# Reading a nanobody interface on an Ignicoccus CRM domain protein

The target is a CRM domain-containing protein from Ignicoccus, or possibly one domain of it. Its site is built from helices and loops that mix hydrophobic side chains with charged ones. The binder is a nanobody with three binding loops, CDR1, CDR2 and CDR3.

Target sequence: MKELRGRLSQMKPTVHIGKNGLSEAVLNEIKRQLRDKGYVKVKIEKSVIRILEYDRKDVAREVAERLGAELLDVRGRTFVLVDNKKGISLDALVPKKRKRR

Starting nanobody: QVQLQESGGGLVQAGGSLRLSCAVSGISASKVIHYWYRQAPGKQRELVAIIKPRGSTEYADSAKGRFTISRDNTKNTVYLQMDNLKPEDTAVYYCNAEGPLGSYWGQGTQVTVSS

Predicted complex (target, then binder):
């Protein structure tokens, strides 16, 4: 788990949540990545926090609960969801050919 | 379940005051954006006031200087203090909460201002 979190923290987010919220398209892409890779890293755009004043941890928890996924990490305006079922390969994580722990 | 229940409406003479309450259950009022709207007969629903999770507020021009939106986090309740009421303020007033994933509405409370 600690090594997995370290690898995922180095990745670029692949889904963005903006002030228009979680559209069906955004939710479907999150679901697809969870199904295909077992994880997804999501970026919360600054306007959601600054203009709408939502709390970043609350946003992350609501998405995780809505999708039945585990909330692994929240850092700054990013969070990582994982499938509750194991299946994440450390060698499949991007941008990975760095050290392992 | 998230529920919003308005109260505090009634009949008041022009120049008077009312305080509307929106009791929130099922979610923390401090985590969502709250709106007050009103709708007069035969008119479109219009925005009156906004309070955001960190407490910043915004008002429609018709409400500025007369109405105040506030939130009591210990009672999980949002208020609309309405002062110097005018007959044109007569409407059904609705509270509305918007979270990141959903919107919730109360059933409304009638405010009637007699001249």
């Amino acid at each position: 788990m600690k090594e997995l979190r370290g690898r995922l923290s180095q990745m670029k987010p692949t889904v963005h949540i903006g002030k228009n919220g979680l559209s069906e398209a955004v939710l479907n892409e999150i679901k697809r990545q969870l199904r295909d890779k077992g994880y997804v890293k999501v970026k919360i755009e600054k306007s959601v926090i600054r203009i709408l004043e939502y709390d970043r941890k609350d946003v992350a928890r609501e998405v995780a609960e809505r999708l039945g996924a585990e909330l692994l990490d929240v850092r700054g305006r990013t969070f990582v969801l994982v499938d509750n079922k194991k299946g994440i390969s450390l060698d499949a994580l991007v941008p990975k050919k760095r050290k392992r722990r | 379940q998230v529920q919003l229940q308005e109260s505090g409406g009634g009949l008041v003479q022009a120049g008077g005051s009312l305080r509307l309450s929106c009791a929130v259950s099922g979610i923390s009022a401090s985590k969502v954006i709250h709106y007050w709207y009103r709708q007069a007969p035969g008119k479109q629903r219009e925005l009156v006031a906004i309070i955001k999770p960190r407490g910043s507020t915004e008002y429609a021009d018709s409400a500025k200087g007369r109405f105040t939106i506030s939130r009591d986090n210990t009672k999980n309740t949002v208020y609309l203090q309405m002062d110097n009421l005018k007959p044109e303020d007569t409407a059904v007033y609705y509270c509305n909460a918007e979270g990141p994933l959903g919107s919730y509405w109360g059933q409304g409370t009638q405010v009637t201002v007699s001249s």

All structures and effects on binding described here are computed, and none is measured. Residues are numbered sequentially along each chain, not by an antibody scheme.

At the start, the binder's CDR1 forms a salt bridge from Lys31 to target Asp58 and rests Ile33 on target Leu52 and Tyr54. CDR2 gathers around target Glu53 and the nearby backbone. In CDR3, Pro100 lies against target Tyr54, Val59 and Glu62, while Leu101 meets target Leu22, Glu62 and Arg66. Each mutant is made from the best design so far and compared with it.

## CDR3 and the helix around target Glu62

Q: What does G99K, in CDR3, do to the starting design?

A: It is predicted to strengthen binding greatly. Binder Gly99 offers only a backbone hydrogen bond to target Tyr54. Lysine reaches target Glu62, lies against it and forms a salt bridge, and binder Leu101 also gains contact with target Leu27. A long, positive side chain appears to suit this acidic spot, and G99K is carried forward.

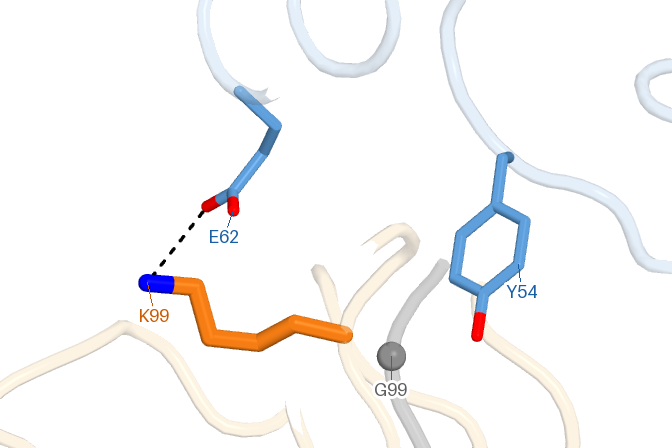
G99K beside target Tyr54 and Glu62, with the old side chain in gray, the new one in orange and target residues in blue. Dashes in these pictures mark polar contacts in a single prediction; the text goes by what most predictions agree on, which may be fewer bonds.

Q: How does R54Y+L101V fare?

A: Predicted binding weakens. In CDR2, tyrosine keeps the contacts with target Glu53 but loses arginine's hydrogen bond to the backbone of target Ile49. In CDR3, the shorter valine still touches target Leu27, Glu62, Val63 and Arg66 but no longer reaches Leu22. Either loss could be responsible.

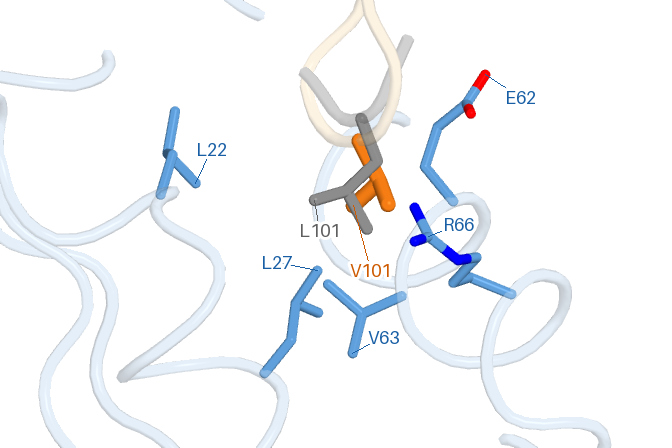
L101V among target Leu22, Leu27, Glu62, Val63 and Arg66.

Q: What about H34N+K99G?

A: This mutant is predicted to weaken binding sharply. Position 34, in CDR1, has no lasting target contact with either side chain. Glycine at 99 gives up the salt bridge and only grazes target Tyr54 and Glu62. Since that undoes the first mutation, it is the likely cause.

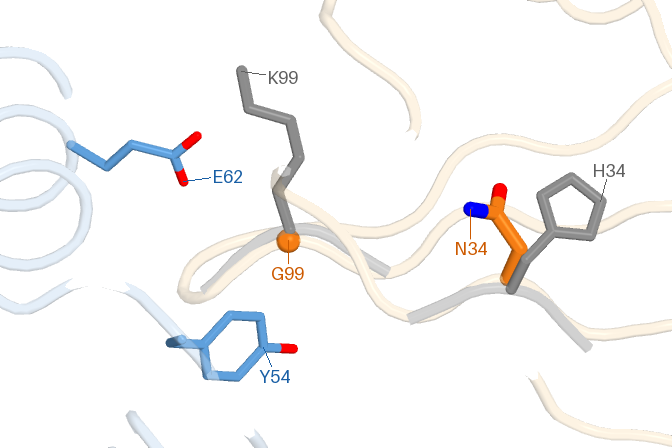
K99G and H34N, with target Tyr54 and Glu62.

Q: What follows from the charge reversal E98K in CDR3?

A: Predicted binding is essentially unchanged, and the mutant is not kept. Both residues hydrogen-bond to target Tyr54 through their backbone, which probably explains why the side chain matters little.

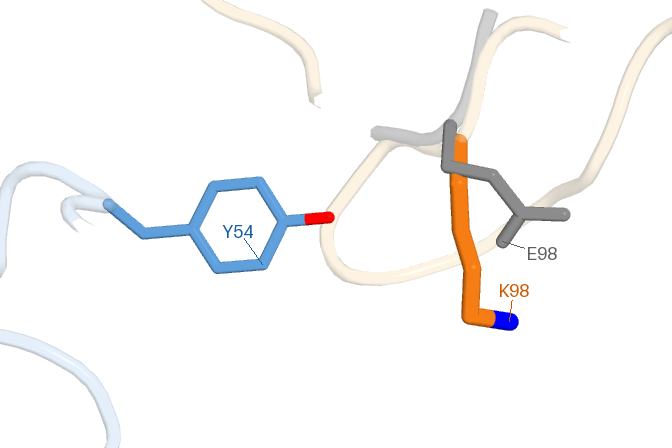
E98K next to target Tyr54.

Q: And the combination H34N+E98K+L101I?

A: It is predicted to strengthen binding and becomes the best design so far. Binder Asn34 makes no steady contact, Lys98 keeps the backbone bond to target Tyr54, and Ile101 touches the same target residues as leucine. Binder Lys99 stops packing against target Glu62 but retains the salt bridge. Isoleucine's branching might fit the patch better, but the contacts do not explain the gain, and no single mutation can take the credit.

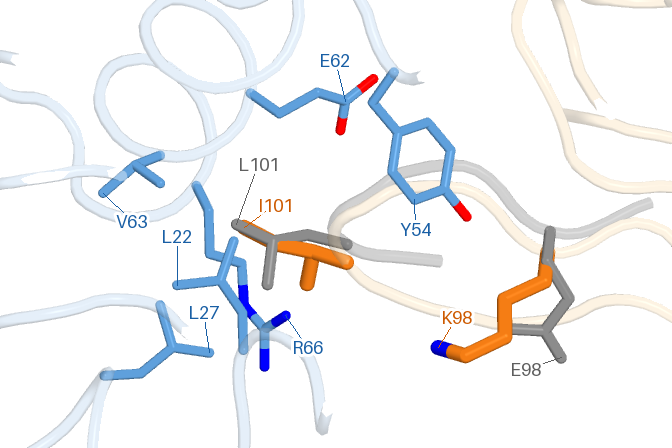
L101I and E98K, with target Leu22, Leu27, Tyr54, Glu62, Val63 and Arg66.

## The loops around target Leu52, Glu53 and Tyr54

Q: What happens when tyrosines replace lysines in K52Y+K99Y?

A: Binding is predicted to weaken greatly. In CDR2, Tyr52 lies against target Leu52 and Glu53 but lacks lysine's hydrogen bond to the backbone of target Ile51. Binder Tyr99 touches target Glu62, without the salt bridge or the backbone bond to target Tyr54 that Lys99 now makes. Aromatic packing seems a poor substitute for these polar links.

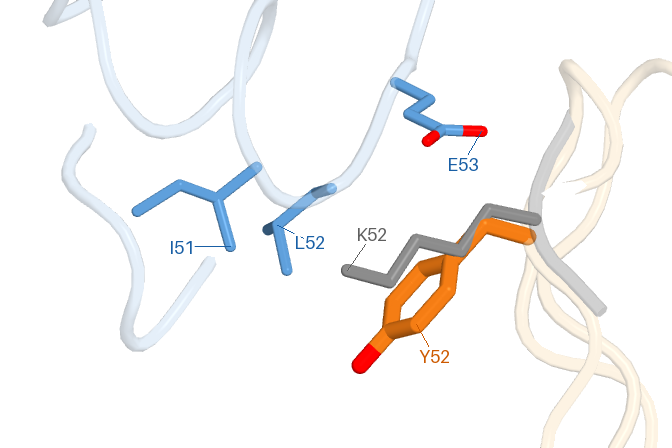
K52Y beside target Ile51, Leu52 and Glu53.

Q: How does P53M+K99F+I101Y compare?

A: It is predicted to weaken binding severely, and its position on the target is too uncertain to assign new contacts. The mutations remove binder Pro53 from target Glu53 and Tyr54, erase the charge facing target Glu62, and put a large ring where binder Ile101 fits. Any of these could contribute.

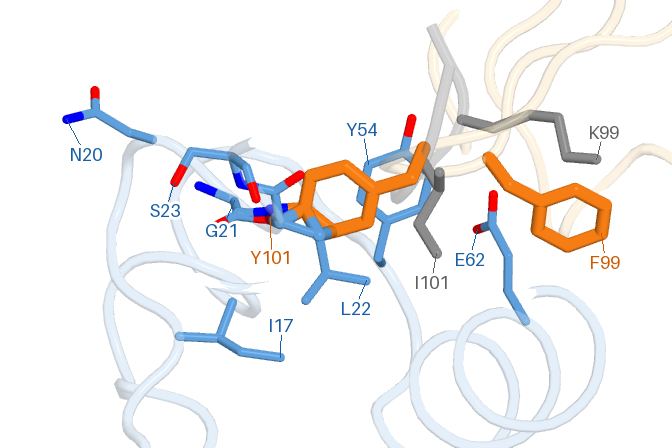
I101Y and K99F, with target residues including Leu22, Tyr54 and Glu62.

Q: What does V32I+I33D do in CDR1?

A: Predicted binding is far weaker, with no reliable placement of the nanobody. Before the change, binder Val32 only brushes target Tyr54, whereas Ile33 rests on target Leu52 and Tyr54. Burying a charge against such side chains is usually costly, so aspartate is the likelier cause, though it is not tested alone.

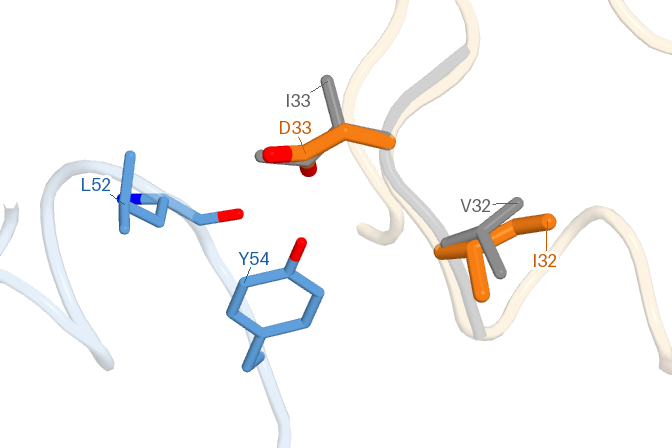
I33D and V32I laid onto the earlier design's pose, with target Leu52 and Tyr54.

Q: Where does K31M+R54Y+G55L lead?

A: It is predicted to weaken binding greatly, and the bound arrangement is uncertain. Methionine cannot make binder Lys31's salt bridge to target Asp58, and tyrosine again replaces the arginine that bonds to target Ile49. Leucine replaces binder Gly55, whose backbone bonds to target Glu53. These effects cannot be separated.

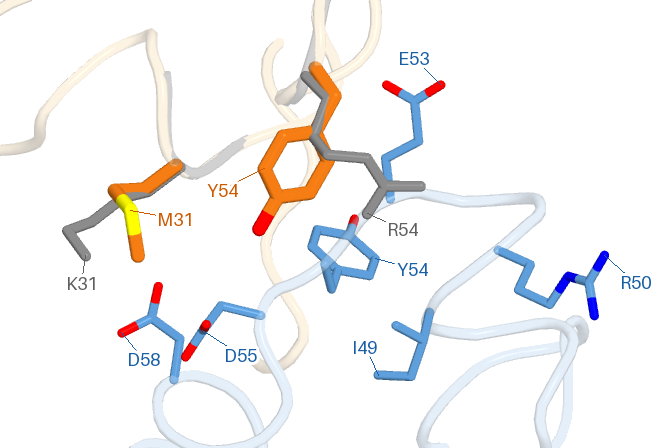
R54Y and K31M laid onto the earlier design's pose, with target residues including Ile49, Glu53 and Asp58.

Q: What should we expect of I33L+P53H+G55D?

A: Much weaker binding is predicted, without a dependable model of the complex. Binder Ile33 and Pro53 both touch target Tyr54, so reshaping them may disturb the fit around that ring. Aspartate at 55 could also repel target Glu53, to which the glycine's backbone bonds.

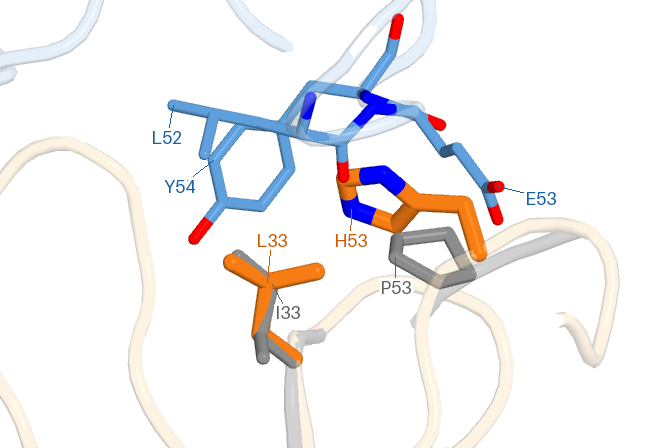
P53H and I33L laid onto the earlier design's pose, with target Leu52, Glu53 and Tyr54.

## Along the helix from target Asp58 to Arg66

Q: What comes of K31H+G102A?

A: The pair is predicted to strengthen binding, and both mutations join the best design so far. Binder His31 replaces the salt bridge to target Asp58 with a hydrogen bond, and lysine's positive charge no longer sits near target Arg61. In CDR3, Gly102 has no steady contact, but Ala102 bonds to target Glu62 through its backbone, as Ile101 now does too. Binder Lys99 trades its salt bridge for packing against that glutamate, and Pro100 loses touch with it. Less repulsion and a better placed backbone are both plausible reasons, but neither mutation is isolated.

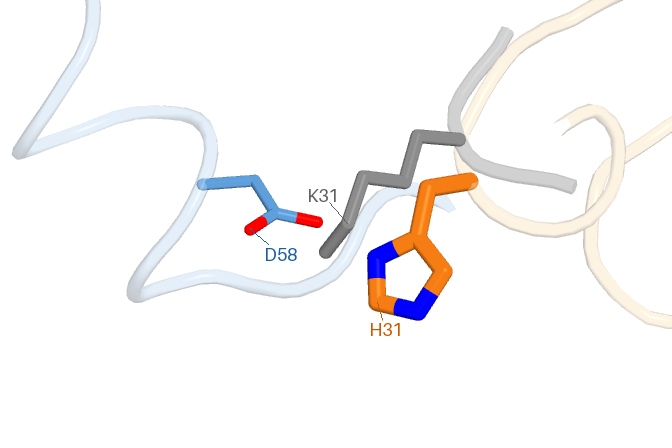
K31H beside target Asp58.

Q: How does CDR3 respond to K98E+K99R+P100I?

A: This mutant is predicted to weaken binding. Binder Glu98 keeps its backbone bond to target Tyr54, while Arg99 loses its own and forms a salt bridge with target Glu62. Binder Ile100 retains proline's contacts, reaches target Ile17 and Gly21, and bonds backbone to backbone with target Leu22. Elsewhere, binder His31 loses target Asp58, and Ile101 loses target Leu27 and its bond to Glu62. The local gains seem to be outweighed by losses across the interface.

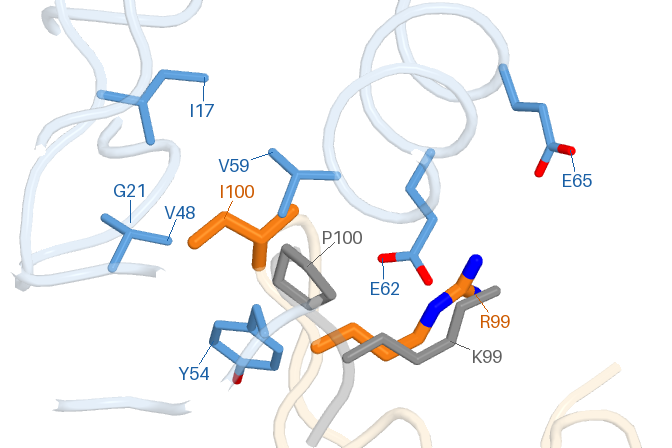
P100I and K99R, with target residues including Ile17, Gly21, Tyr54, Val59 and Glu62.

Q: What is the effect of P53Y+P100H+I101L?

A: Predicted binding weakens steeply, and the new contacts cannot be trusted. Both binder prolines lie against target Tyr54, and larger, more flexible replacements may upset that fit. Leucine at 101 is accommodated in earlier designs, which points toward the proline mutations.

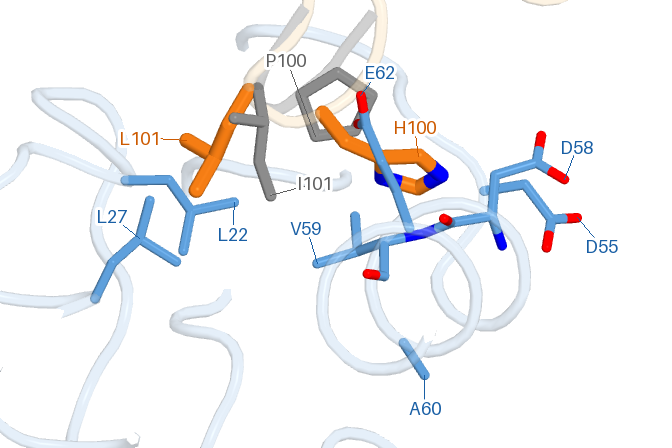
I101L and P100H laid onto the earlier design's pose, with target residues including Leu22, Leu27, Val59 and Glu62.

Q: And P53R+K98W+K99S?

A: It is predicted to weaken binding greatly, leaving no well-defined complex. Binder Pro53 is again taken from target Glu53 and Tyr54, tryptophan adds bulk where only the backbone makes contact, and serine is probably too short to lie along target Glu62 as lysine does.

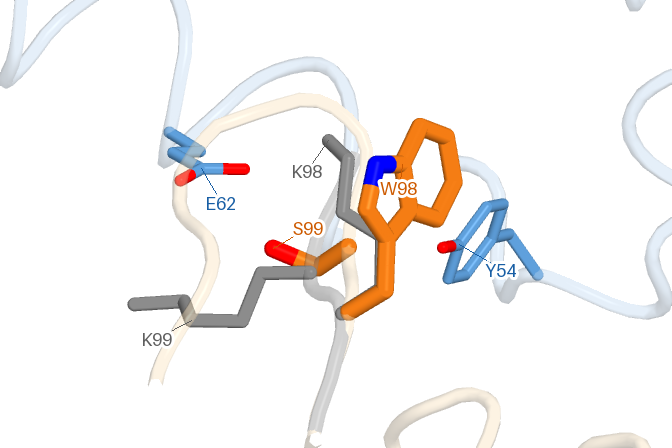
K98W and K99S laid onto the earlier design's pose, with target Tyr54 and Glu62.

## The loops facing target Glu53 and Glu62

Q: What does K99D do alone?

A: This single mutation is predicted to weaken binding drastically, and the nanobody has no convincing placement. Binder Lys99 lies against target Glu62 and bonds through its backbone to target Tyr54. Aspartate would put a short, negative side chain near that glutamate, making repulsion a reasonable explanation.

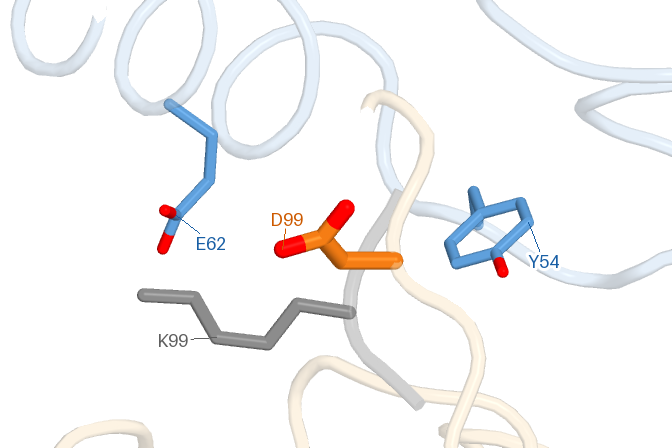
K99D with target Tyr54 and Glu62.

Q: How about G55F in CDR2?

A: Predicted binding stays about level, and glycine is retained. Phenylalanine loses the backbone bond to target Glu53 and merely skims that residue, while binder Pro53 loses contact with target Tyr54. Those particular contacts appear dispensable here, and the ring adds little.

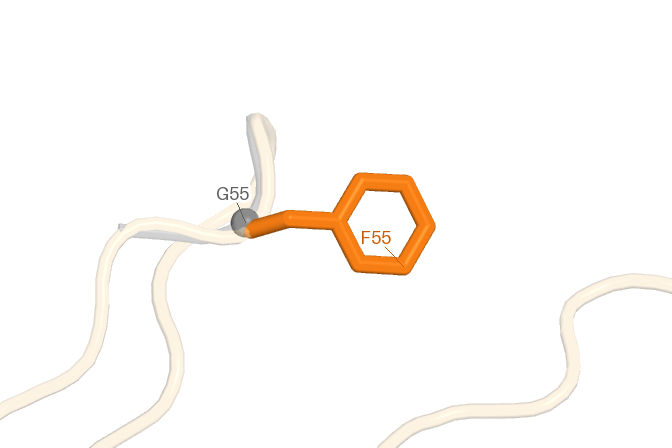
G55F, with no target residue close enough to be drawn.

Q: What results from H31W+S56K+K99Y?

A: Binding is predicted to be far weaker, and the geometry is unresolved. The original binder residues each face a target acid: His31 bonds to Asp58, Ser56 bonds to Glu53, and Lys99 rests on Glu62. Bulkier replacements may disrupt these pairings, even though lysine at 56 offers a complementary charge.

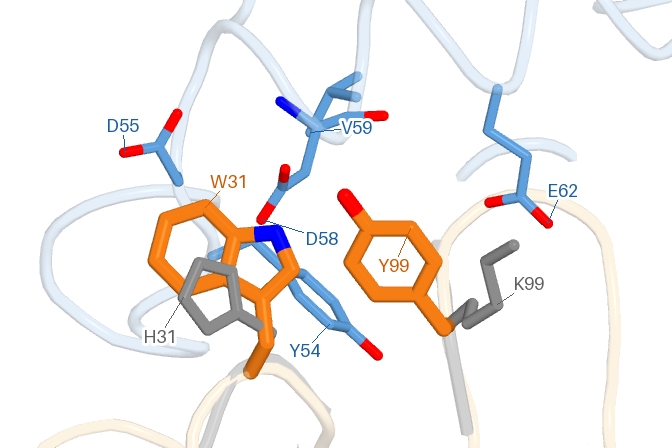
H31W and K99Y laid onto the earlier design's pose, with target residues including Tyr54, Asp58 and Glu62.

Q: How does CDR2 respond to R54W+G55R?

A: The pair is predicted to weaken binding heavily, with no trustworthy bound structure. Binder Arg54 bonds to the backbone of target Ile49 and, like Gly55, to target Glu53. An arginine one position along apparently cannot stand in for it. Since position 55 tolerates phenylalanine, losing Arg54 is the more likely cause, though this is unproven.

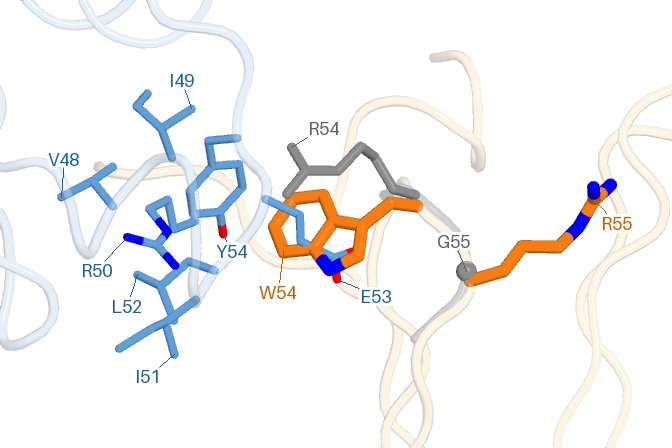
R54W and G55R laid onto the earlier design's pose, with target Val48 through Tyr54.

Q: What does K99L do?

A: It is predicted to weaken binding. Leucine preserves both the backbone bond to target Tyr54 and the packing against target Glu62, so the contacts alone do not explain the drop. Lysine's charge may attract the glutamate even without a salt bridge, which would fit leucine costing less than aspartate.

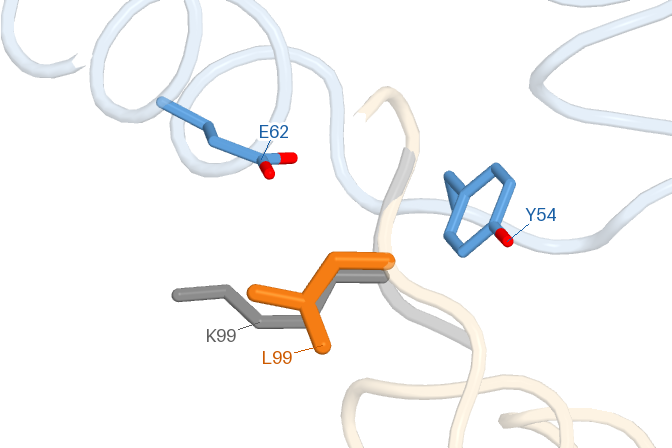
K99L with target Tyr54 and Glu62.

## The whole interface

The best design overall carries K31H+H34N+E98K+G99K+L101I+G102A. It is predicted to bind far more strongly than the starting nanobody, and its interface is modelled with confidence.

Final nanobody: QVQLQESGGGLVQAGGSLRLSCAVSGISASHVINYWYRQAPGKQRELVAIIKPRGSTEYADSAKGRFTISRDNTKNTVYLQMDNLKPEDTAVYYCNAKKPIASYWGQGTQVTVSS

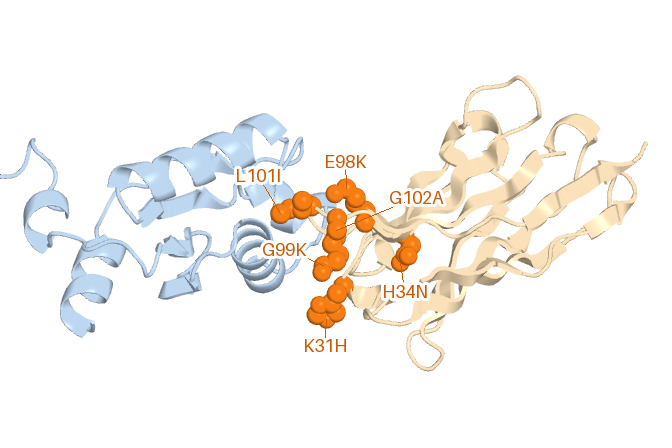
The final complex, with the target in pale blue, the binder in pale orange and the side chains that differ from the start as orange spheres.

The predictions most clearly favor lysine at binder position 99, facing target Glu62, where glycine, aspartate and leucine all do worse. Beside it, they favor Pro100 against target Tyr54 and Val59, and a branched hydrophobic residue, Ile101, reaching target Leu22, Leu27 and Val63. A small Ala102, bonding through its backbone to target Glu62, and a polar His31, bonding to target Asp58, are favored as a pair.

The favored designs also keep hydrophobic Ile33 on target Leu52 and Tyr54. In CDR2, they keep the long hydrogen-bond donors Lys52 and Arg54 on the target's backbone, with compact Pro53 and Ser56 beside target Glu53. The evidence for these, as for Pro100, comes only from combined mutations. Binder positions 55 and 98 each tolerate a substantial single change.

The predictions argue against an acid at binder position 99 and, less directly, against a charge at 33, replacing the interface prolines, or swapping the contacting lysines and arginine for aromatic rings. They favor added contacts only when the rest of the interface holds together.